Client: The target is ParE, a plasmid stabilization system protein from Micrococcales, and the binder is a nanobody, each chain numbered sequentially from its first residue.
Target sequence: MTLRVGFHPDAVRELDDAIQWYDQGGQLRGARFRTDVNRVIDRLLEWPESAETIPDAPAGRVFRHAKVPHSHYRLVYYLTDEAVKIVAIAHERRMPLYWSGRD
Starting nanobody, the first template: QVQLQESGGGLVQAGGSLRLSCAASRSTLFLYDVNWYRQPPGMQRELVATITSPGSTNYADSVKGRFTISRDRARNTVYLQMNSLKPEDTGVYYCNAILDLFGSGEESDYWGQGTQVTVSS

Structure prediction before any mutation:
């Protein structure tokens, strides 16, 4: 019944890097970012198709992105019958579709 | 890569308590399911307790009611509170972290080096 969440290894690395960056502004900032990421994931598990689709993404999958509040990051993901597959924790200044080779 | 470090082991009298800690080198441990295993002297490693990423817990029958696994969501640490310790709880306790990485075949199965727990009668 419940969708799983899965992460591309590069997304895990990006998440860790983002948390470390926010921690440089104070430990509470990294903790808040982790909390916001969890909330976005929970929302996606409840409403998997709620986030906007990403145009011009690689054929064969529908990629979506969801903003992490109070941050410069979005979760980039696609869906399977069984999971929310997170391919990137993408900073807003990164090149569009830089994650497109991750599947 | 996640590196795990256990602490809090030691020598304790039967009936006593210890709290083990499992700390990660990376701040993403909150995404992982975390398990405690133990290896009694001369025996195979056995699962003791699990806490999933969302926070569900499960315990081996031999420790249920005596041990509690928990996680500090503000810090990247998982704990095993061990009460009413018995000599048969003696062994090396290992922390293990698992993350599903797309089913890519890469193992996201990380282990600590272990911490010794010795329960004397």
């Amino acid at each position: 019944m419940t969708l799983r969440v899965g992460f591309h290894p590069d997304a895990v690395r990006e998440l860790d890097d983002a948390i470390q960056w926010y921690d440089q502004g104070g430990q509470l900032r990294g903790a808040r970012f982790r909390t916001d990421v969890n909330r976005v994931i929970d929302r996606l598990l409840e409403w998997p198709e709620s986030a906007e689709t990403i145009p011009d993404a690689p054929a064969g999958r529908v990629f979506r992105h969801a903003k992490v509040p109070h941050s410069h990051y979005r979760l980039v993901y696609y869906l399977t019958d069984e999971a929310v597959k997170i391919v990137a924790i993408a900073h807003e200044r990164r090149m569009p579709l830089y994650w497109s080779g991750r599947d | 890569q996640v590196q795990l470090q256990e602490s809090g082991g030691g020598l304790v009298q039967a009936g006593g308590s210890l709290r083990l800690s499992c700390a990660a080198s990376r701040s993403t441990l909150f995404l992982y399911d975390v398990n405690w295993y133990r290896q009694p002297p001369g025996m195979q490693r056995e699962l003791v307790a699990t806490i999933t990423s969302p926070g569900s817990t499960n315990y081996a029958d031999s420790v249920k009611g005596r041990f509690t696994i928990s996680r500090d969501r503000a810090r990247n640490t998982v704990y095993l509170q061990m009460n009413s310790l018995k000599p048969e709880d003696t062994g090396v306790y290992y922390c293990n972290a698992i993350l599903d990485l797309f089913g890519s075949g890469e193992e996201s199965d990380y282990w600590g080096q272990g911490t010794q727990v010795t329960v004397s009668s």
The complexes are models, and the effects on binding are a scoring model's predictions from them, not measurements. The first variant is R26→H + F102→Y. What do the two original residues do, and how does the variant fare?

Consultant: R26, in the binder's CDR1 loop, forms a salt bridge with the target's helix residue D16. F102, in CDR3, is buried among target residues G6, F7, H8, Y78, K85, I86 and V87, mostly on strands. The variant is a poorer predicted binder, so the template stays as it is. Neither new side chain is placed confidently. Histidine is a weaker positive partner for D16 than arginine, and tyrosine brings a polar hydroxyl into a largely apolar site. Either could contribute, and the pair can't be separated.

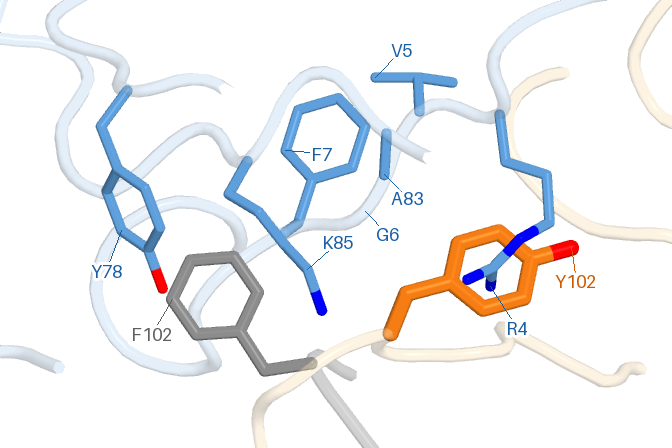
F102→Y from the first variant, laid onto the earlier design's pose, with the old side chain in gray, the new one in orange and target residues including F7, Y78 and K85 in blue. These views use one predicted model apiece and draw its polar contacts as dashes; the description keeps to bonds found in a majority of the models.

Client: Next is F102→Y + E106→I, on the same template. Does E106 touch the target?

Consultant: Not steadily. E106 sits further along CDR3 and has no lasting contact, while F102 fills the site just described. This variant is predicted to be strongly deleterious, and the template is unchanged. The model gives no reliable position for either new residue. The tyrosine again puts a hydroxyl where phenylalanine had none, and isoleucine swaps a charged side chain for a greasy one. The result belongs to the pair, not to either mutation alone.

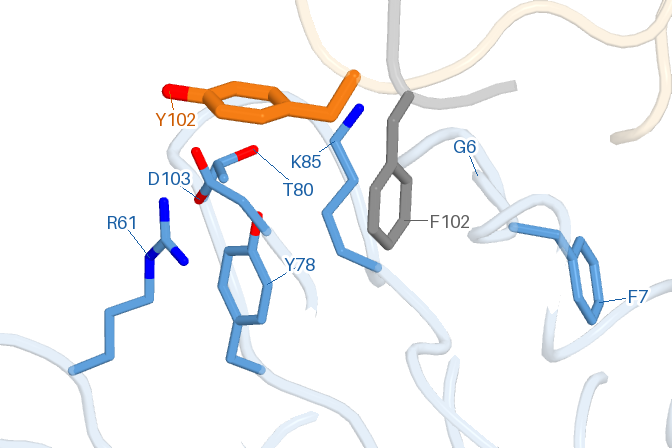
F102→Y in the second variant, with target residues including F7, Y78, K85 and D103.

Client: Now a single mutation, L101→G. What is lost with the leucine?

Consultant: L101 neighbours F102 in CDR3, and its side chain rests against P9, in a target helix. Glycine has no side chain to put there. Computed binding goes down, and the template keeps its leucine. The glycine's position is uncertain in the model, but the likely reason is simple: the apolar contact with P9 has nothing to replace it.

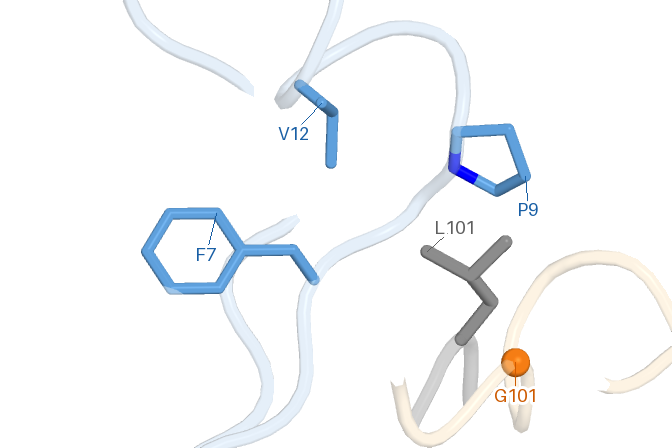
L101→G, with target residues F7, P9 and V12.

Client: E106→F comes alone this time. Could an aromatic residue find a partner where glutamate has none?

Consultant: E106 makes no steady contact, so there is nothing to lose directly. Even so, the mutation is expected to hurt, and E106 stays. The phenylalanine has no dependable placement, so no new partner can be claimed for it. A plausible reason is that a large apolar side chain is a poor exchange for a charged one at a position without a defined apolar site to receive it.

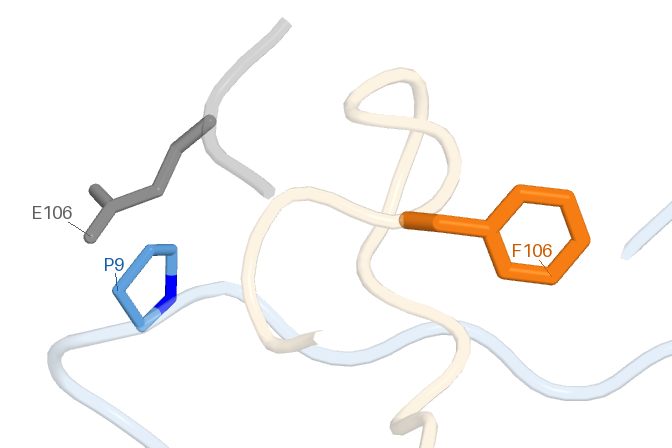
E106→F laid onto the earlier design's pose, with target residue P9.

Client: S108→G is also in CDR3. What does the serine do?

Consultant: Nothing steady at the interface, and the glycine that replaces it touches nothing either. Yet this is a much better predicted binder, and S108→G is carried into the template. The contacts that change lie elsewhere: T28 in CDR1 now also meets V12, and the backbone of R73, a framework residue, hydrogen-bonds to R34. Both target residues are on helices. Glycine allows the chain more freedom than serine, which may let the loop settle differently, but these contacts don't fully explain so large a gain.

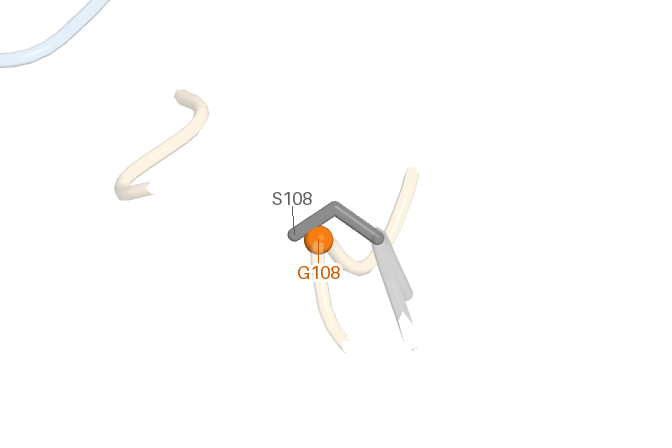
S108→G, with no target residue close enough to be drawn.

Client: On that new template, F102→W keeps an aromatic ring but makes it larger. What happens?

Consultant: F102 still packs against G6, F7, H8, Y78, K85, I86 and V87, and its backbone now pairs with the backbone of F7. The tryptophan variant is predicted to be far worse, so phenylalanine stays. The new side chain has no trustworthy pose. Since the ring is still aromatic, size is the likelier problem: a site already filled by phenylalanine may not have room for tryptophan.

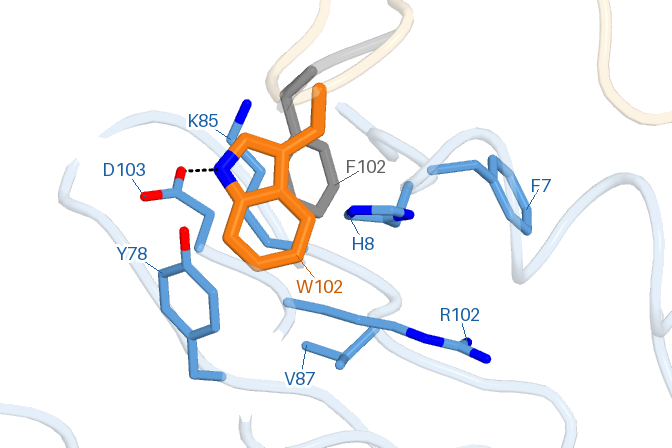
F102→W, with target residues including F7, H8, Y78, K85 and V87.

Client: L101→M + F102→L changes two neighbours at once, and both stay apolar. Is that enough?

Consultant: In the current template, L101 packs on F7 as well as P9, and F102 keeps its broad contact and its backbone pairing with F7. Computed binding goes down sharply, and neither mutation is kept. The model can't place either new side chain with confidence. Leucine is apolar but lacks an aromatic ring, which may matter at 102. Methionine's share can't be told apart from it.

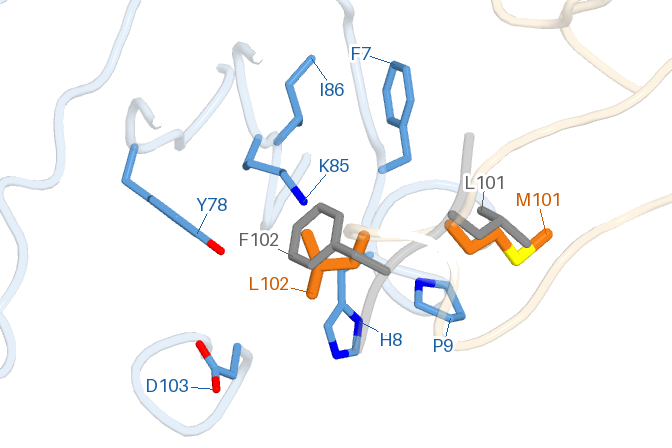
L101→M and F102→L, with target residues including F7, P9, Y78, K85 and I86.

Client: F102→V tests a small apolar side chain there by itself. What does it still reach?

Consultant: First, the result: a far poorer predicted binder, with the template unchanged. Of the phenylalanine's partners, valine keeps G6, F7, H8 and K85, along with the backbone pairing to F7, but it loses Y78, I86 and V87. Nearby, D100 gains a salt bridge with K85, while L101 lets go of F7 and R73 loses its backbone hydrogen bond to R34. Valine is probably too small to fill the site, and the added salt bridge doesn't make up for that in the prediction.

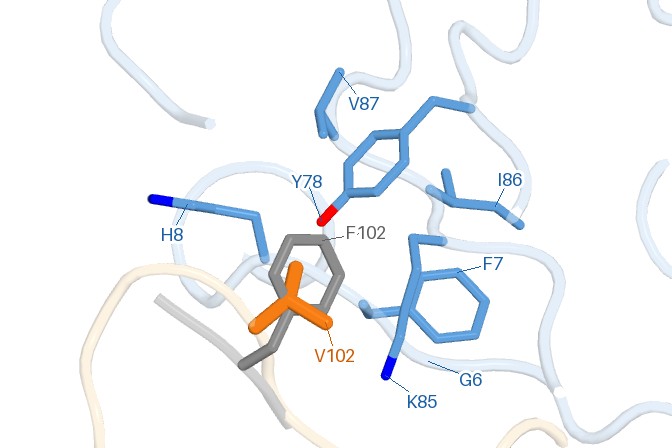
F102→V, with target residues G6, F7, H8, Y78, K85, I86 and V87.

Client: T57→F + G105→D puts one mutation in CDR2 and one in CDR3. Do the originals contact ParE?

Consultant: Neither T57 nor G105 has a steady contact, and neither replacement acquires one. The pair is nevertheless predicted to be beneficial, and both mutations join S108→G in the template. Nothing in the contacts explains the gain. One mutation may be responsible, or both, and no variant separates them.

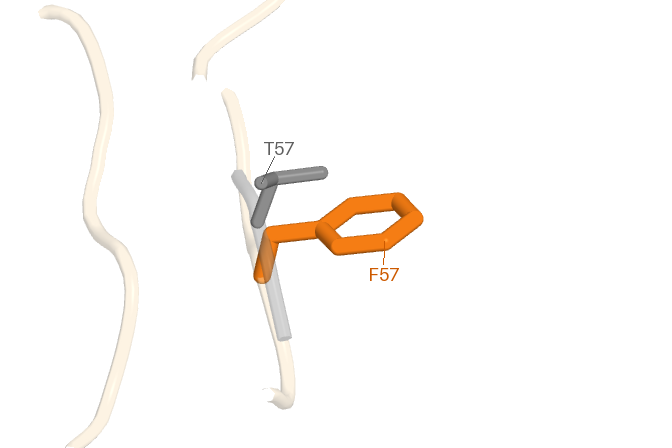
T57→F, with no target residue close enough to be drawn.

Client: L101→T returns to the leucine beside F102, with a smaller, more polar side chain. Does it hold on?

Consultant: Only in part. L101 packs on F7 and P9, and the threonine keeps P9 alone. The mutation is predicted to be strongly deleterious, so leucine remains. Q1, at the start of the binder, also loses its contact with V12. Threonine offers less apolar surface than leucine, which fits the lost packing on F7 and agrees with the predicted harm from glycine here.

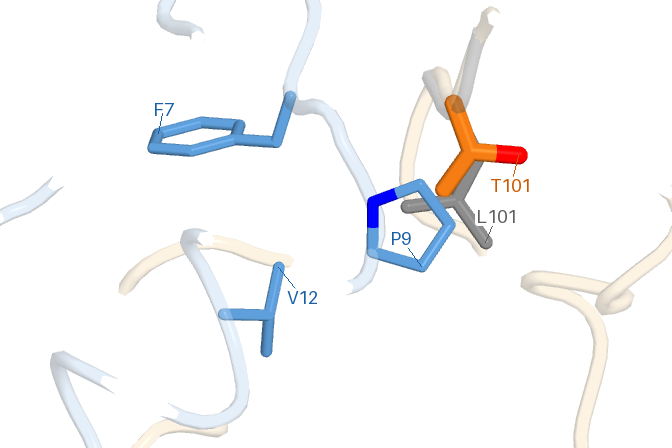
L101→T, with target residues F7, P9 and V12.

Client: S27→H moves to CDR1. What is the serine's role?

Consultant: Its backbone hydrogen-bonds to D16, and the residue packs on I19, both on a target helix. The prediction for histidine is essentially neutral, and the template keeps serine. Histidine preserves both contacts and adds a hydrogen bond from its side chain to D16, plus packing on Q20. Those extras bring no predicted gain. Perhaps D16 is already well served, since R26 is there too.

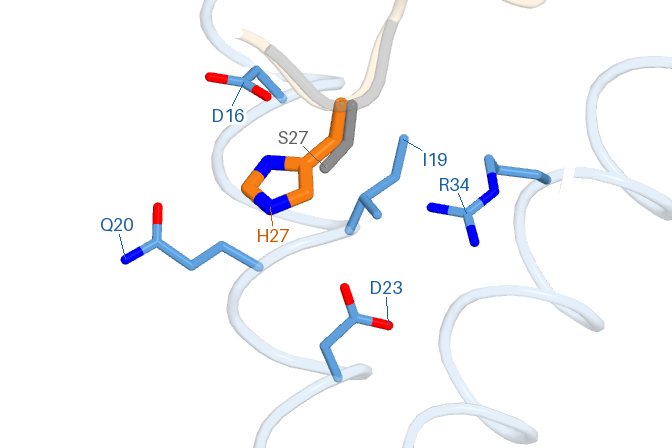
S27→H, with target residues D16, I19, Q20, D23 and R34.

Client: L99→V + F102→T alters two CDR3 positions. What is at stake?

Consultant: L99 packs on F7 and V12, while F102 has its full set of partners, now including D103 in a target loop, and its backbone pairing with F7. The variant is expected to hurt binding badly, and the template stands. Neither replacement is confidently positioned. Threonine is small, polar and not aromatic, a poor match for what F102 does. Valine is also smaller than leucine, but its own effect is hidden within the pair.

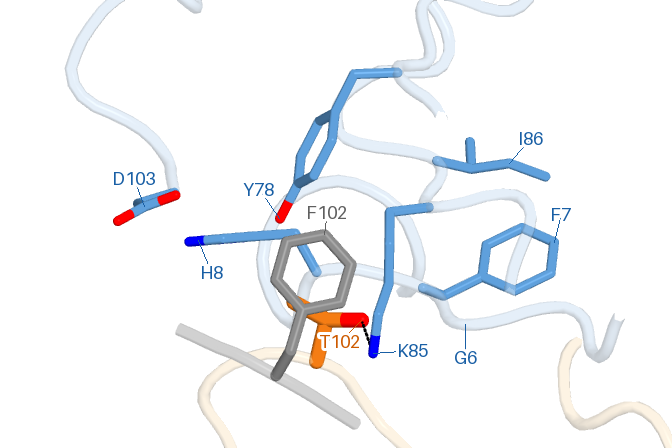
F102→T, with target residues including G6, F7, H8, Y78, K85, I86 and D103.

Client: S53→R places a long, positively charged side chain in CDR2. Is there anything for it to meet?

Consultant: S53 itself has no steady contact. With arginine the variant is a better predicted binder, and S53→R is carried forward. The new side chain forms a salt bridge with D42, hydrogen-bonds to N38 and packs on I41, all on a target helix. L99 loses its contact with V12, a cost the prediction evidently absorbs. The likely reason is charge: a positive group now meets an acidic residue that the serine left without a partner.

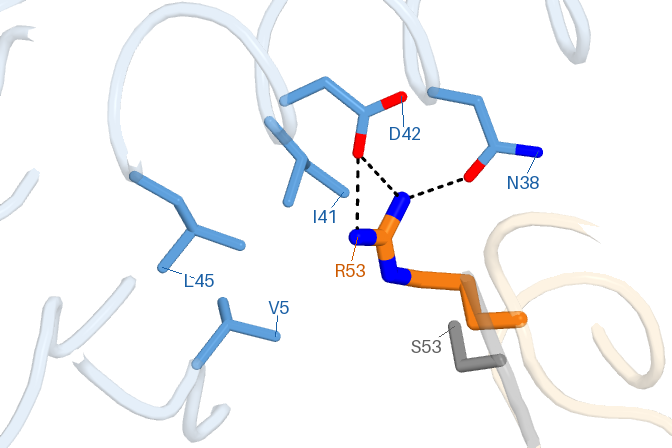
S53→R, with target residues V5, N38, I41, D42 and L45.

Client: D100→E keeps the negative charge and lengthens the side chain. Does length matter here?

Consultant: D100, in CDR3, forms a salt bridge with R4, packs on G6 and pairs backbone to backbone with F7. Glutamate leaves computed binding about the same, so the template retains aspartate. All three interactions survive, and the side chain also packs on R4. Keeping the acid opposite R4 probably explains why so little changes.

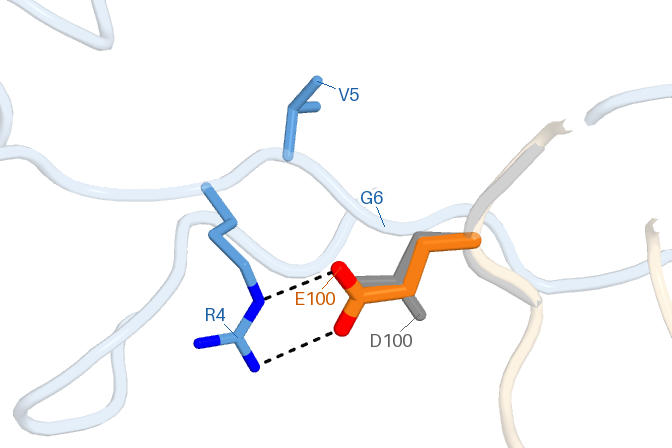
D100→E, with target residues R4, V5 and G6.

Client: S27→T is a small step from serine. Does CDR1 tolerate it?

Consultant: In the current template, the backbone of S27 hydrogen-bonds to both D16 and R34, and the residue packs on I19. Threonine is predicted to be deleterious, and serine stays. T27 itself keeps only slight contact with V12 and D16. Its neighbour T28 takes over hydrogen bonding to D16 and packing on I19, but drops V12, and R26 loses its salt bridge with D16. That lost charge pairing is a plausible reason for the decline.

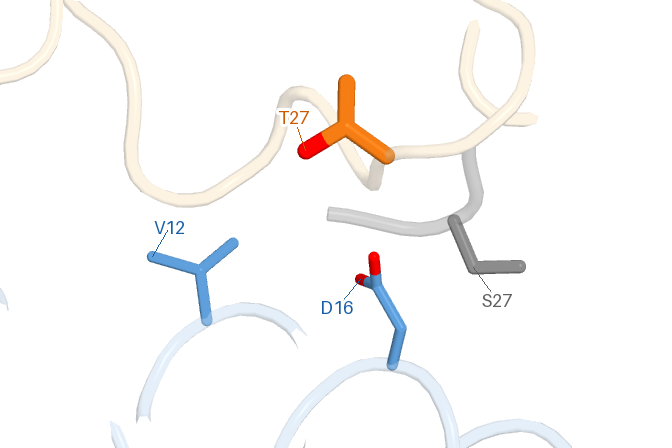
S27→T, with the old binder laid onto the new pose and target residues V12 and D16.

Client: Y32→N replaces a large aromatic residue in CDR1 with a small polar one. What does Y32 contribute?

Consultant: Little directly, just a marginal contact with V12. Even so, the variant is a far poorer predicted binder, and Y32 is retained. Asparagine does gain contacts: its side chain hydrogen-bonds to the backbone of V5 and packs there. R26 also meets V12, T28 meets F7, and R53 hydrogen-bonds to the backbone of N38. Against that, S27 loses I19, T28 loses D16 and F30 loses L15. Giving up the large aromatic side chain may disturb how CDR1 sits on the helix, though the contacts alone don't settle it.

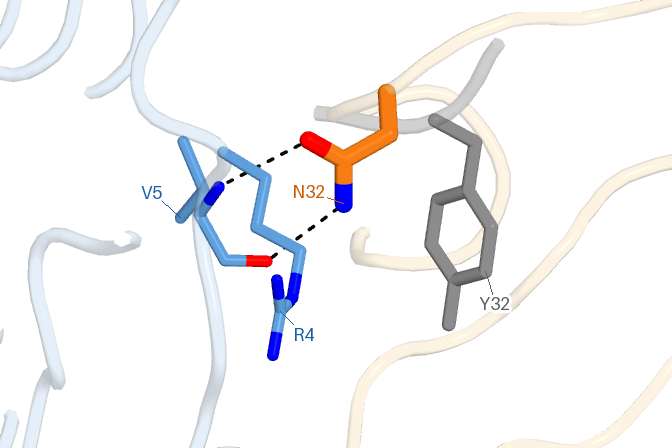
Y32→N, with the old binder laid onto the new pose and target residues R4 and V5.

Client: Which design is the best overall, then?

Consultant: The template carrying S53→R, T57→F, G105→D and S108→G. It is a far better predicted binder than the starting nanobody, with a confidently modelled interface.
Best design: QVQLQESGGGLVQAGGSLRLSCAASRSTLFLYDVNWYRQPPGMQRELVATITRPGSFNYADSVKGRFTISRDRARNTVYLQMNSLKPEDTGVYYCNAILDLFGSDEEGDYWGQGTQVTVSS

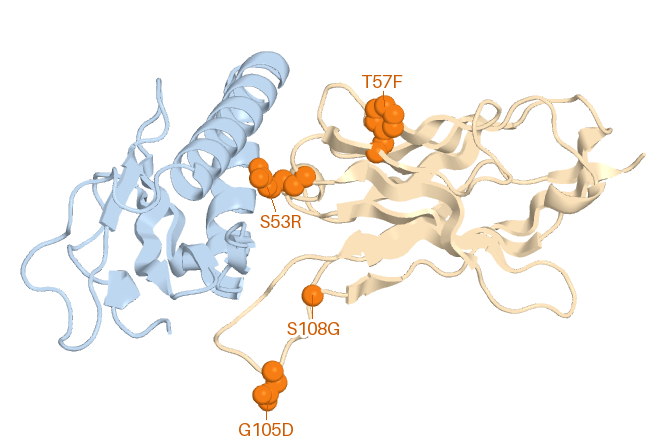
The whole final complex, with the target in pale blue, the binder in pale orange and the side chains that differ from the start as orange spheres.

Client: What does this target want from a binder?

Consultant: The predictions favor a phenylalanine at 102, reaching the site around F7, Y78, K85, I86 and V87. Tryptophan and valine each hurt there alone, while tyrosine, leucine and threonine were tried only alongside other mutations, all in variants with poorer predictions. Beside it, 101 favors a leucine against F7 and P9, since glycine and threonine both fall short. Position 100 wants an acid facing R4, and aspartate and glutamate serve about equally.

On the helices, positive charge suits the acidic residues: R53 for D42, with support from a single mutation, and R26 for D16, where the only replacement came in a pair. At 27, serine or histidine is acceptable but threonine is not favored, and Y32 is best left alone despite its slight contact.

Away from the interface, glycine at 108 is favored for reasons the contacts leave unclear, and F57 with D105 is supported only as a pair. What to avoid is a change of size or polarity at 102, loss of apolar surface at 101, and a bulky apolar residue such as phenylalanine at 106, where it has no clear partner.